Biochemist: This site on an inorganic diphosphatase from Myxococcota poses a mixed chemical problem: aromatic side chains lie among both acidic and basic ones. We start from a nanobody, with both chains numbered sequentially rather than by an antibody scheme.

Target: MDRRVEVVVEVPRFSPVKRGPSGAVEFISPLPAPFNYGSIPGTLAEDGEPRDVLLLGPRLPRGARGSGLVLGVVRFLDAGVPDPKVIAGERLGAFDRAQLEAFFHVYALAKRLAGRRPTRYEGFVAARDFAHIDALRL

Starting binder: QVQLQESGGGLVQPGGSLRLSCAASGSLSRFKVMGWYRQAPGKQRELVAAINRAGSTDYADSVKGRFTISRDNAKNTVYLQMNSLKPEDTAVYYCTAEKGFLSGDYWGQGTQVTVSS

This is the structural model for those sequences.
Amino acid sequence: MDRRVEVVVEVPRFSPVKRGPSGAVEFISPLPAPFNYGSIPGTLAEDGEPRDVLLLGPRLPRGARGSGLVLGVVRFLDAGVPDPKVIAGERLGAFDRAQLEAFFHVYALAKRLAGRRPTRYEGFVAARDFAHIDALRL
Amino acid sequence: QVQLQESGGGLVQPGGSLRLSCAASGSLSRFKVMGWYRQAPGKQRELVAAINRAGSTDYADSVKGRFTISRDNAKNTVYLQMNSLKPEDTAVYYCTAEKGFLSGDYWGQGTQVTVSS
């Protein structure tokens, strides 16, 4: 079942800069992400925050509302804590999949080099293969 | 601008207990994950315990059942209760905090824990 979600963009595609609510710079990434990063308003993830989502497609400015179909979930371990990321967009081709995986491997490596271990990419589960997509509470 | 301030380290006999505290100060920020790492001389820094905002925890195998992590979200403070301490627990313990994905990580200066007869 295809599910479309709304995304509020927090970090635009290819932006090296993440800003806090006040607009102040919180982080400058050495590896700009090949996707927009944000959250799905009105949702509640396991950590008590709105569900994190990566929105494929054209760059959107911070604060913009985009949308996309739920394409799958990246399984990611961040300093010992599972931190799954919903992937949304119109389609995920083989090149898009490879770019996504390369990004997470490099991001995890950078975090491990900064001393944040264990941190690793643990795979991608496509939406059609994720039988409990409703468990994401989208 | 975020500063992490550790306290509670010291010298303790084997079998003893210590409680570490770490408060985040500076701008008011909501941290997704807070935790503790440790580094013994000549070893790599290793995760000891981590806790997210909802209270879900993870522990290194070597400390499970002996150490308990907790947090007070209102104070941006994380605690590590260390019981049944062993000489192998001797290390500098570092507090950490993370705002989330694609965000900076913050580290404290470390507090020494020494377990010795």
């Amino acid at each position: 079942m295809d599910r479309r979600v709304e995304v509020v963009v927090e970090v635009p595609r290819f932006s090296p800069v993440k800003r806090g609510p006040s607009g102040a710079v919180e982080f400058i990434s050495p590896l700009p992400a090949p996707f927009n990063y944000g959250s799905i308003p009105g949702t509640l993830a396991e950590d008590g925050e709105p569900r994190d989502v990566l929105l494929l497609g054209p760059r959107l400015p911070r604060g913009a509302r985009g949308s996309g179909l739920v394409l799958g979930v990246v399984r990611f371990l961040d300093a010992g804590v599972p931190d799954p990321k919903v992937i949304a967009g119109e389609r995920l081709g083989a090149f898009d999949r490879a770019q996504l995986e390369a990004f997470f491997h490099v991001y995890a490596l950078a975090k491990r080099l900064a001393g944040r271990r264990p941190t690793r990419y643990e795979g991608f589960v496509a939406a059609r293969d994720f039988a409990h997509i409703d468990a994401l509470r989208l | 601008q975020v500063q992490l301030q550790e306290s509670g380290g010291g010298l303790v006999q084997p079998g003893g207990s210590l409680r570490l505290s770490c408060a985040a100060s500076g701008s008011l920020s909501r941290f997704k994950v807070m935790g503790w790492y440790r580094q013994a001389p000549g070893k790599q820094r290793e995760l000891v315990a981590a806790i997210n905002r909802a209270g879900s925890t993870d522990y290194a195998d070597s400390v499970k059942g002996r150490f308990t992590i907790s947090r007070d979200n209102a104070k941006n403070t994380v605690y590590l209760q260390m019981n049944s301490l062993k000489p192998e627990d001797t290390a500098v313990y570092y507090c950490t905090a993370e705002k989330g994905f694609l965000s900076g990580d913050y580290w404290g200066q470390g507090t020494q824990v020494t377990v010795s007869s």

Structural biologist: All the structures and binding changes here come from computation, not measurement. Each trial makes replacements in the template, the best design so far.

Biochemist: If we swap in K32Y+E98R, does the binder hold on any differently?

Structural biologist: Yes, its predicted hold weakens. In CDR1, Tyr32 trades salt bridges to target Asp47 and Asp52 for packing and a hydrogen bond to Asp83. In CDR3, Arg98 pairs with target Asp78 but faces Lys111 and Arg116, formerly the glutamate's partners. Either could be responsible, and the template stays.

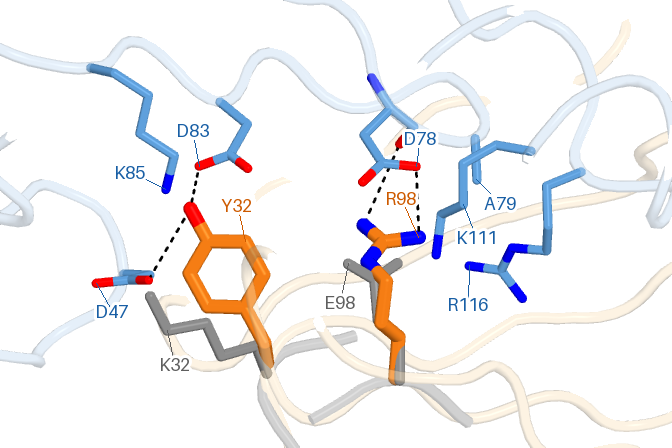
K32Y+E98R near target Asp47, Asp83, Lys111 and Arg116, with old side chains gray, new ones orange and target residues blue. In every panel, a dashed line is a polar contact in that particular model; the text counts only contacts that most of the models share.

Biochemist: In what direction would G104A+D105W move binding?

Structural biologist: Upward, by prediction, so this becomes the template. In CDR3, Ala104 only grazes target Phe27. Trp105 gives up aspartate's salt bridges to target Lys111 and Arg116, and packs against both and Ala114. Their long side chains plausibly suit a broad ring, though neither replacement is isolated.

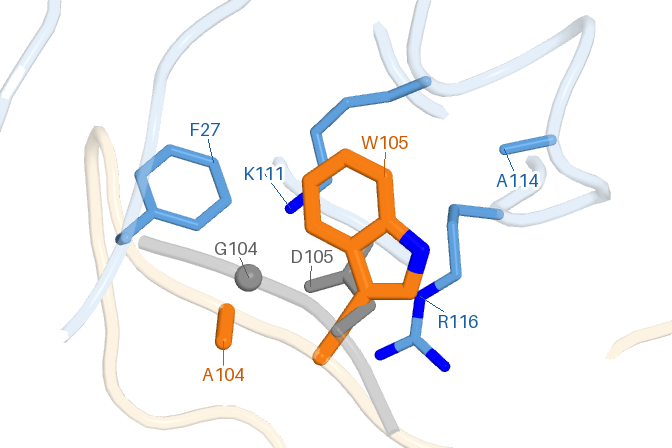
G104A+D105W beside target Phe27, Lys111, Ala114 and Arg116.

Biochemist: Would you expect R30L+A104T to destabilise the complex?

Structural biologist: Yes, severely: no reliable pose emerges, and we keep the template. Leucine cannot make the CDR1 arginine's salt bridge to target Glu49, and threonine adds branching near target Phe27. Which matters more is unresolved.

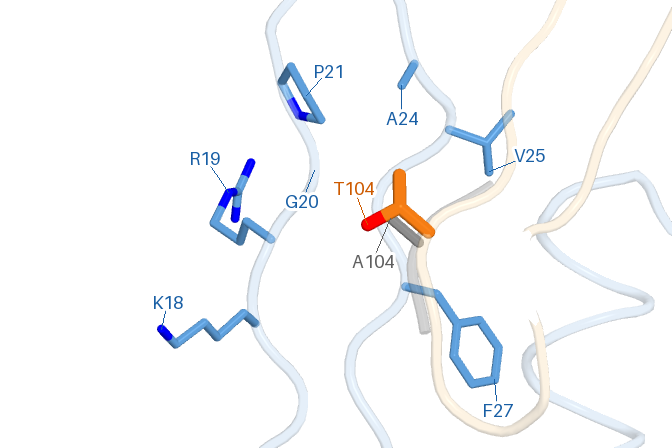
A104T near target Lys18, Val25 and Phe27.

Biochemist: Following F101Q+L102W, how does the binder compare with the template?

Structural biologist: It is predicted to bind far worse, with no convincing pose, so both are dropped. The template's CDR3 Phe101 nestles among target Phe35, Tyr37, Lys85, Phe103, Phe104 and Tyr107, with Leu102 alongside. Polar glutamine may suit that largely aromatic pocket poorly, or tryptophan may crowd it.

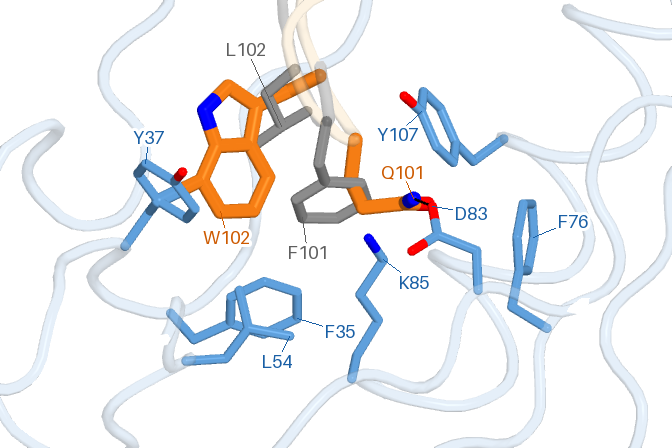
F101Q+L102W among target Phe35, Tyr37, Lys85 and Tyr107.

Biochemist: Does L102F reduce affinity?

Structural biologist: Yes, predicted affinity falls sharply, and leucine stays. Leu102 packs against target Tyr37 and Tyr107, and its backbone hydrogen-bonds to Tyr107. Phenylalanine keeps Tyr37 and reaches target Phe27, Ser29 and Ala33, but loses Tyr107. The new contacts apparently cannot compensate.

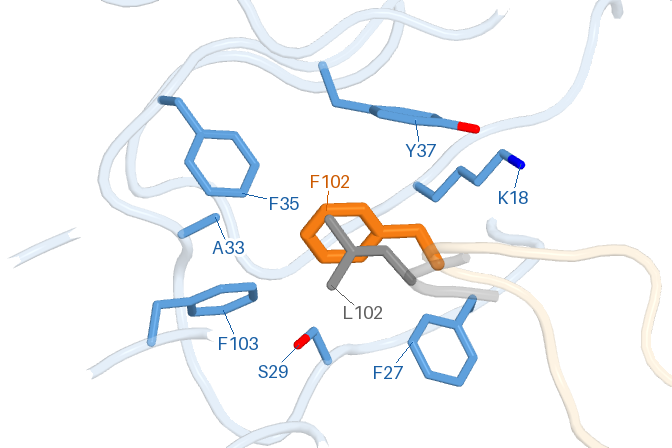
L102F near target Phe27, Ser29, Ala33 and Tyr37.

Biochemist: Does swapping in L102Q change the binder's hold?

Structural biologist: Yes, the computed hold loosens, though less than with phenylalanine, and the template stands. Gln102 retains the Tyr107 contacts and hydrogen-bonds to target Ser29 and the Leu31 backbone, but leaves target Tyr37. Its flexibility may preserve the backbone bond while its amide replaces hydrophobic packing imperfectly.

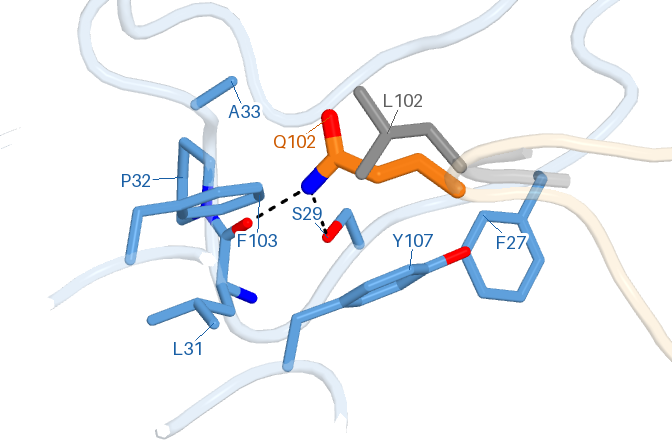
L102Q near target Ser29, Leu31, Phe103 and Tyr107.

Biochemist: Which way would F101Y move binding?

Structural biologist: Steeply downward in the prediction, with no trustworthy pose, so phenylalanine remains. Tyrosine adds only a hydroxyl, which suggests that the target's aromatic pocket lacks either room or a hydrogen-bond partner for it.

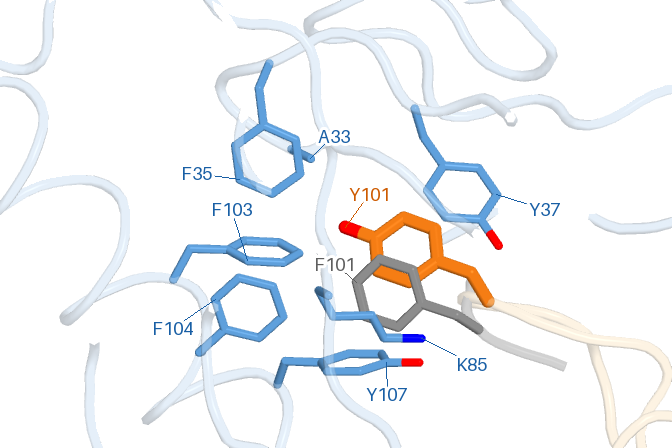
F101Y among target Phe35, Tyr37, Phe103, Phe104 and Tyr107.

Biochemist: Would S29N+T96I destabilise the complex?

Structural biologist: Very likely, and badly; the modelling finds no dependable pose, and neither is kept. CDR1 Ser29 only brushes target Glu26, whereas CDR3 Thr96 packs against and hydrogen-bonds to target Arg116. Isoleucine lacks that hydroxyl, a plausible cost, though Asn29 may contribute.

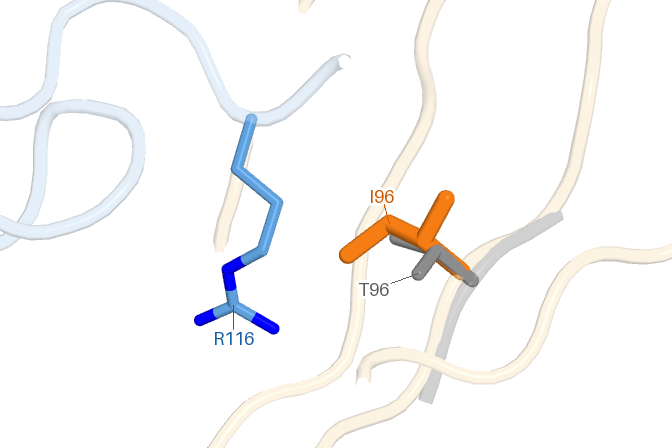
T96I beside target Arg116.

Biochemist: How does G100Y compare with the template?

Structural biologist: Its predicted binding is much poorer, without a credible pose, so glycine stays. Binder Gly100 hardly meets target Tyr107, so contacts explain little. Perhaps CDR3 needs glycine's small size or backbone freedom to position Phe101.

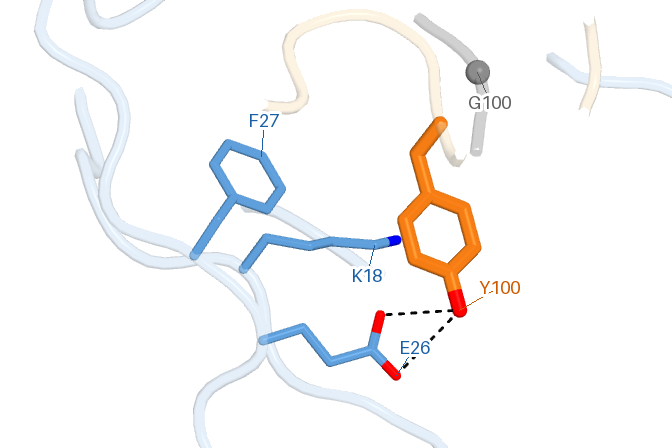
G100Y near target Lys18, Glu26 and Phe27.

Biochemist: Does L102I lower affinity?

Structural biologist: Yes, computed affinity drops greatly, leaving the template unchanged. The pose shifts, and Ile102 packs against target Phe103, losing Tyr37, Tyr107 and the backbone hydrogen bond. Isoleucine branches closer to the backbone than leucine, so shape seems to matter beyond hydrophobicity.

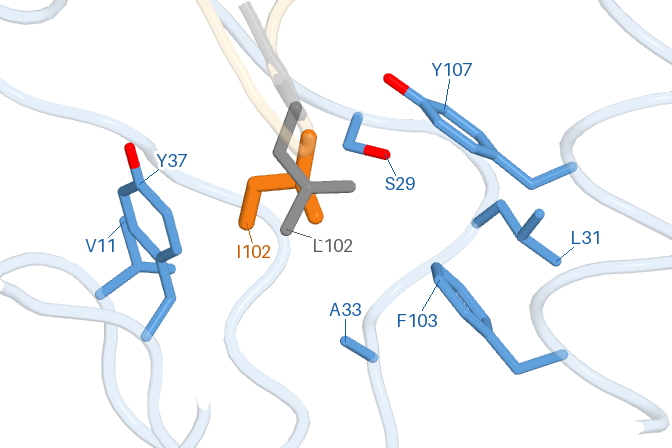
L102I near target Tyr37, Phe103 and Tyr107.

Biochemist: With E98K swapped in, does the binder hold on differently?

Structural biologist: Yes, it is predicted to lose much of its hold, with no reliable pose, and glutamate stays. Binder Glu98 lies near target Asp78 but forms salt bridges with Lys111 and Arg116. Lysine would presumably turn both attractions into repulsions.

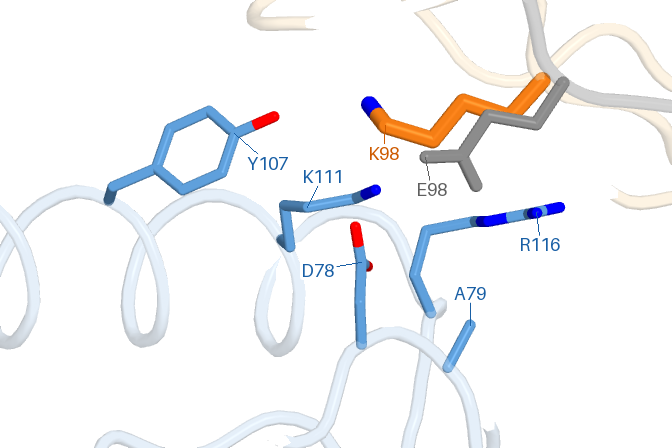
E98K laid onto the earlier design's pose, near target Asp78, Lys111 and Arg116.

Biochemist: In what direction would E98M take binding?

Structural biologist: Far downward, as computed, again without a convincing pose; we retain the template. Neutral methionine would avoid repulsion but form no salt bridges. With lysine and arginine, it suggests that this binder position needs the negative charge itself.

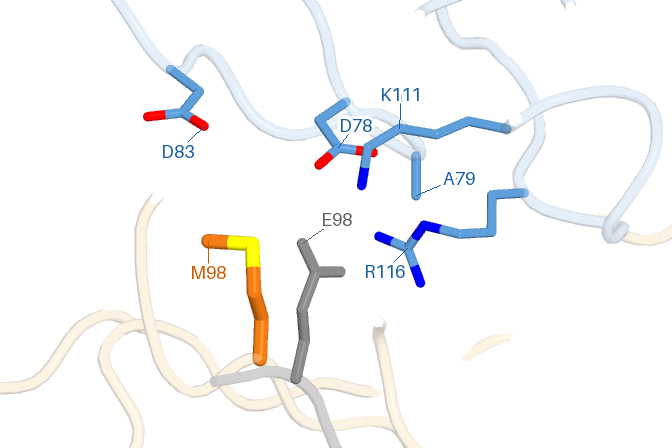
E98M near target Asp78, Lys111 and Arg116.

Biochemist: Would you expect F101M to destabilise the complex?

Structural biologist: Yes, the complex is likely destabilised, so phenylalanine is retained. Met101 touches all the same target residues and adds Leu54, while framework contacts with target Arg117 disappear. A flexible hydrophobic chain seems to fit the pocket, but less well than a flat ring.

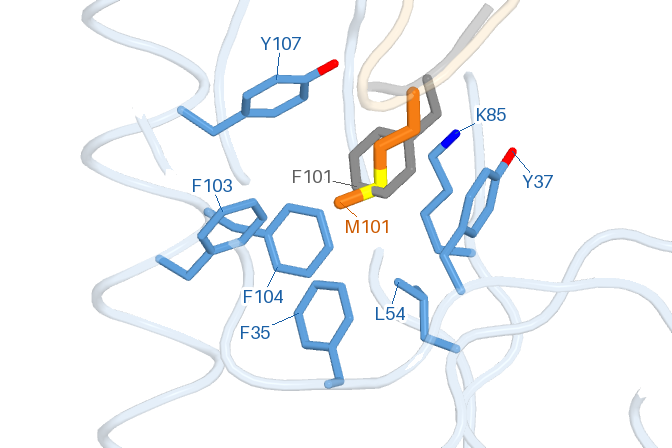
F101M among target Phe35, Tyr37, Leu54, Phe103 and Tyr107.

Biochemist: Following F101W+S103A, how does binding compare?

Structural biologist: It is predicted to be far weaker, with no dependable pose, and the template stays. Tryptophan may overfill the pocket, while alanine cannot make the CDR3 serine's side-chain hydrogen bond to target Lys18. Their effects cannot be separated.

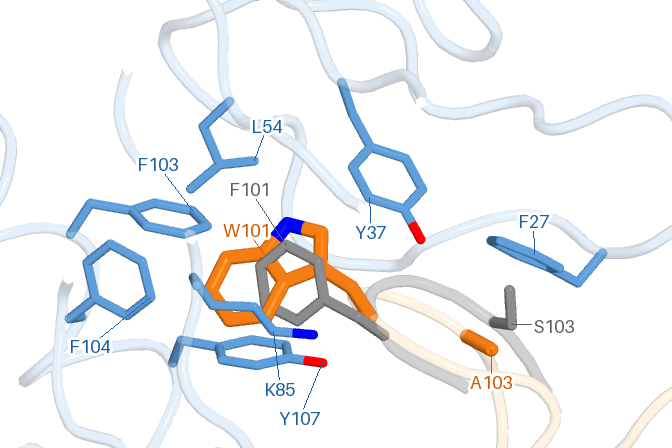
F101W+S103A near target Phe27, Tyr37, Phe103 and Tyr107.

Biochemist: Does D58Y reduce affinity?

Structural biologist: No, predicted affinity increases, and this becomes the template. In CDR2, Asp58 touched target Gly80; Tyr58 lies against Val81 and Pro82. That nonpolar stretch of loop probably suits a ring better than a carboxylate.

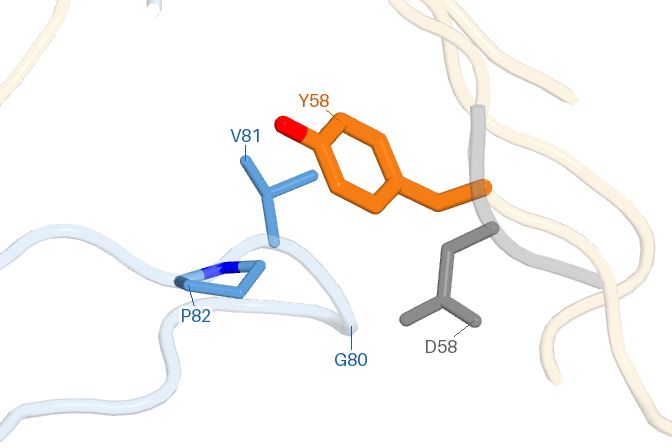
D58Y beside target Gly80, Val81 and Pro82.

Biochemist: If we swap in S29L+A54L, does the hold change?

Structural biologist: Yes, the modelled hold weakens, and neither is carried forward. Binder position 29 makes no lasting contact either way, and CDR2 Leu54 packs against target Asp47 as alanine did. Framework contacts with target Arg117 are lost, but the local contacts do not explain why.

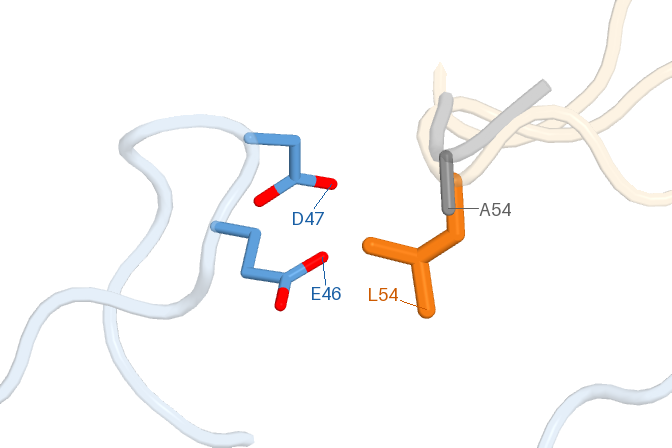
A54L near target Glu46 and Asp47, with the old binder laid onto the new pose.

Biochemist: Which way would A54V+S56R move binding?

Structural biologist: Upward, in the prediction, giving a new template. Val54 still packs against target Asp47, and CDR2 Arg56, like serine, only skims Glu46. Positive charge near this acidic loop might help, but no new salt bridge appears, and neither replacement can take sole credit.

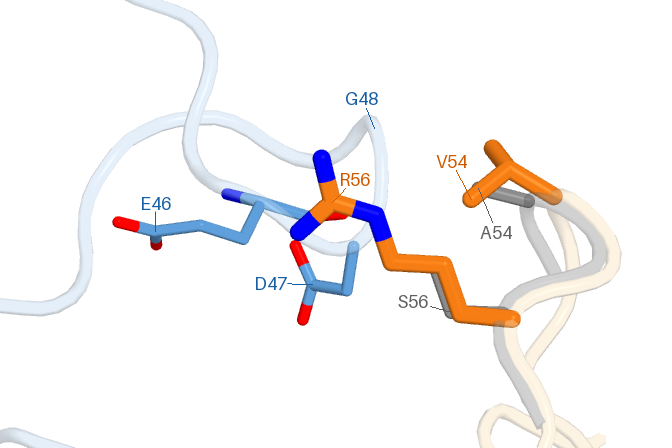
A54V+S56R beside target Glu46, Asp47 and Gly48.

Biochemist: Would L102F+W105Q destabilise the complex?

Structural biologist: Yes, it is likely much less stable, so the template stands. Phe102 keeps leucine's packing partners but again loses the backbone hydrogen bond to target Tyr107. Gln105 touches only target Arg116, whereas tryptophan also covered Phe27, Lys111 and Ala114. Since L102F alone fared badly earlier, glutamine's share is uncertain.

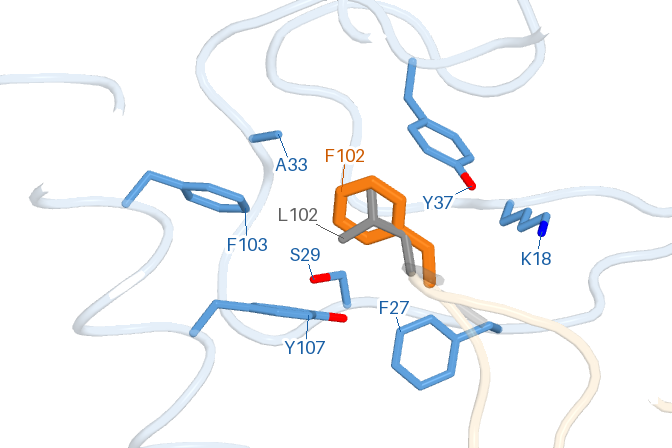
L102F near target Phe27, Tyr37, Phe103 and Tyr107.

Biochemist: Which design is best overall?

Structural biologist: The one carrying A54V+S56R+D58Y+G104A+D105W. It is predicted to bind far better than the start, with a confidently modelled interface.

Final binder: QVQLQESGGGLVQPGGSLRLSCAASGSLSRFKVMGWYRQAPGKQRELVAAINRVGRTYYADSVKGRFTISRDNAKNTVYLQMNSLKPEDTAVYYCTAEKGFLSAWYWGQGTQVTVSS

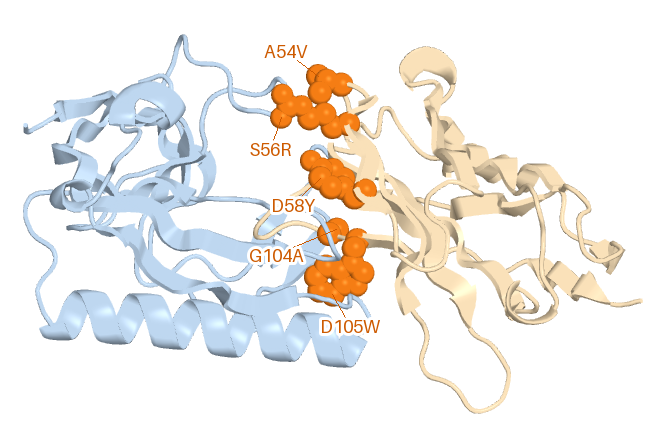
The final complex, with the target pale blue, the binder pale orange and side chains differing from the start as orange spheres.

Biochemist: So what does this target want from a binder?

Structural biologist: The predictions favor a closely fitted CDR3: phenylalanine at 101 in the aromatic pocket, leucine at 102 with its backbone bonded to target Tyr107, and glycine at 100. Against target Lys111 and Arg116, they favor glutamate at 98, probably helped by threonine at 96 and tryptophan at 105, while framework Tyr37 and Trp107 pack along target Gly115 to Arg117. In CDR2, they favor tyrosine at 58 against target Val81 and Pro82, and Val54 with Arg56 as a pair beside the acidic loop. They argue against enlarging binder position 100, adding polarity or bulk at 101, reshaping 102, and removing or reversing the charge at 98.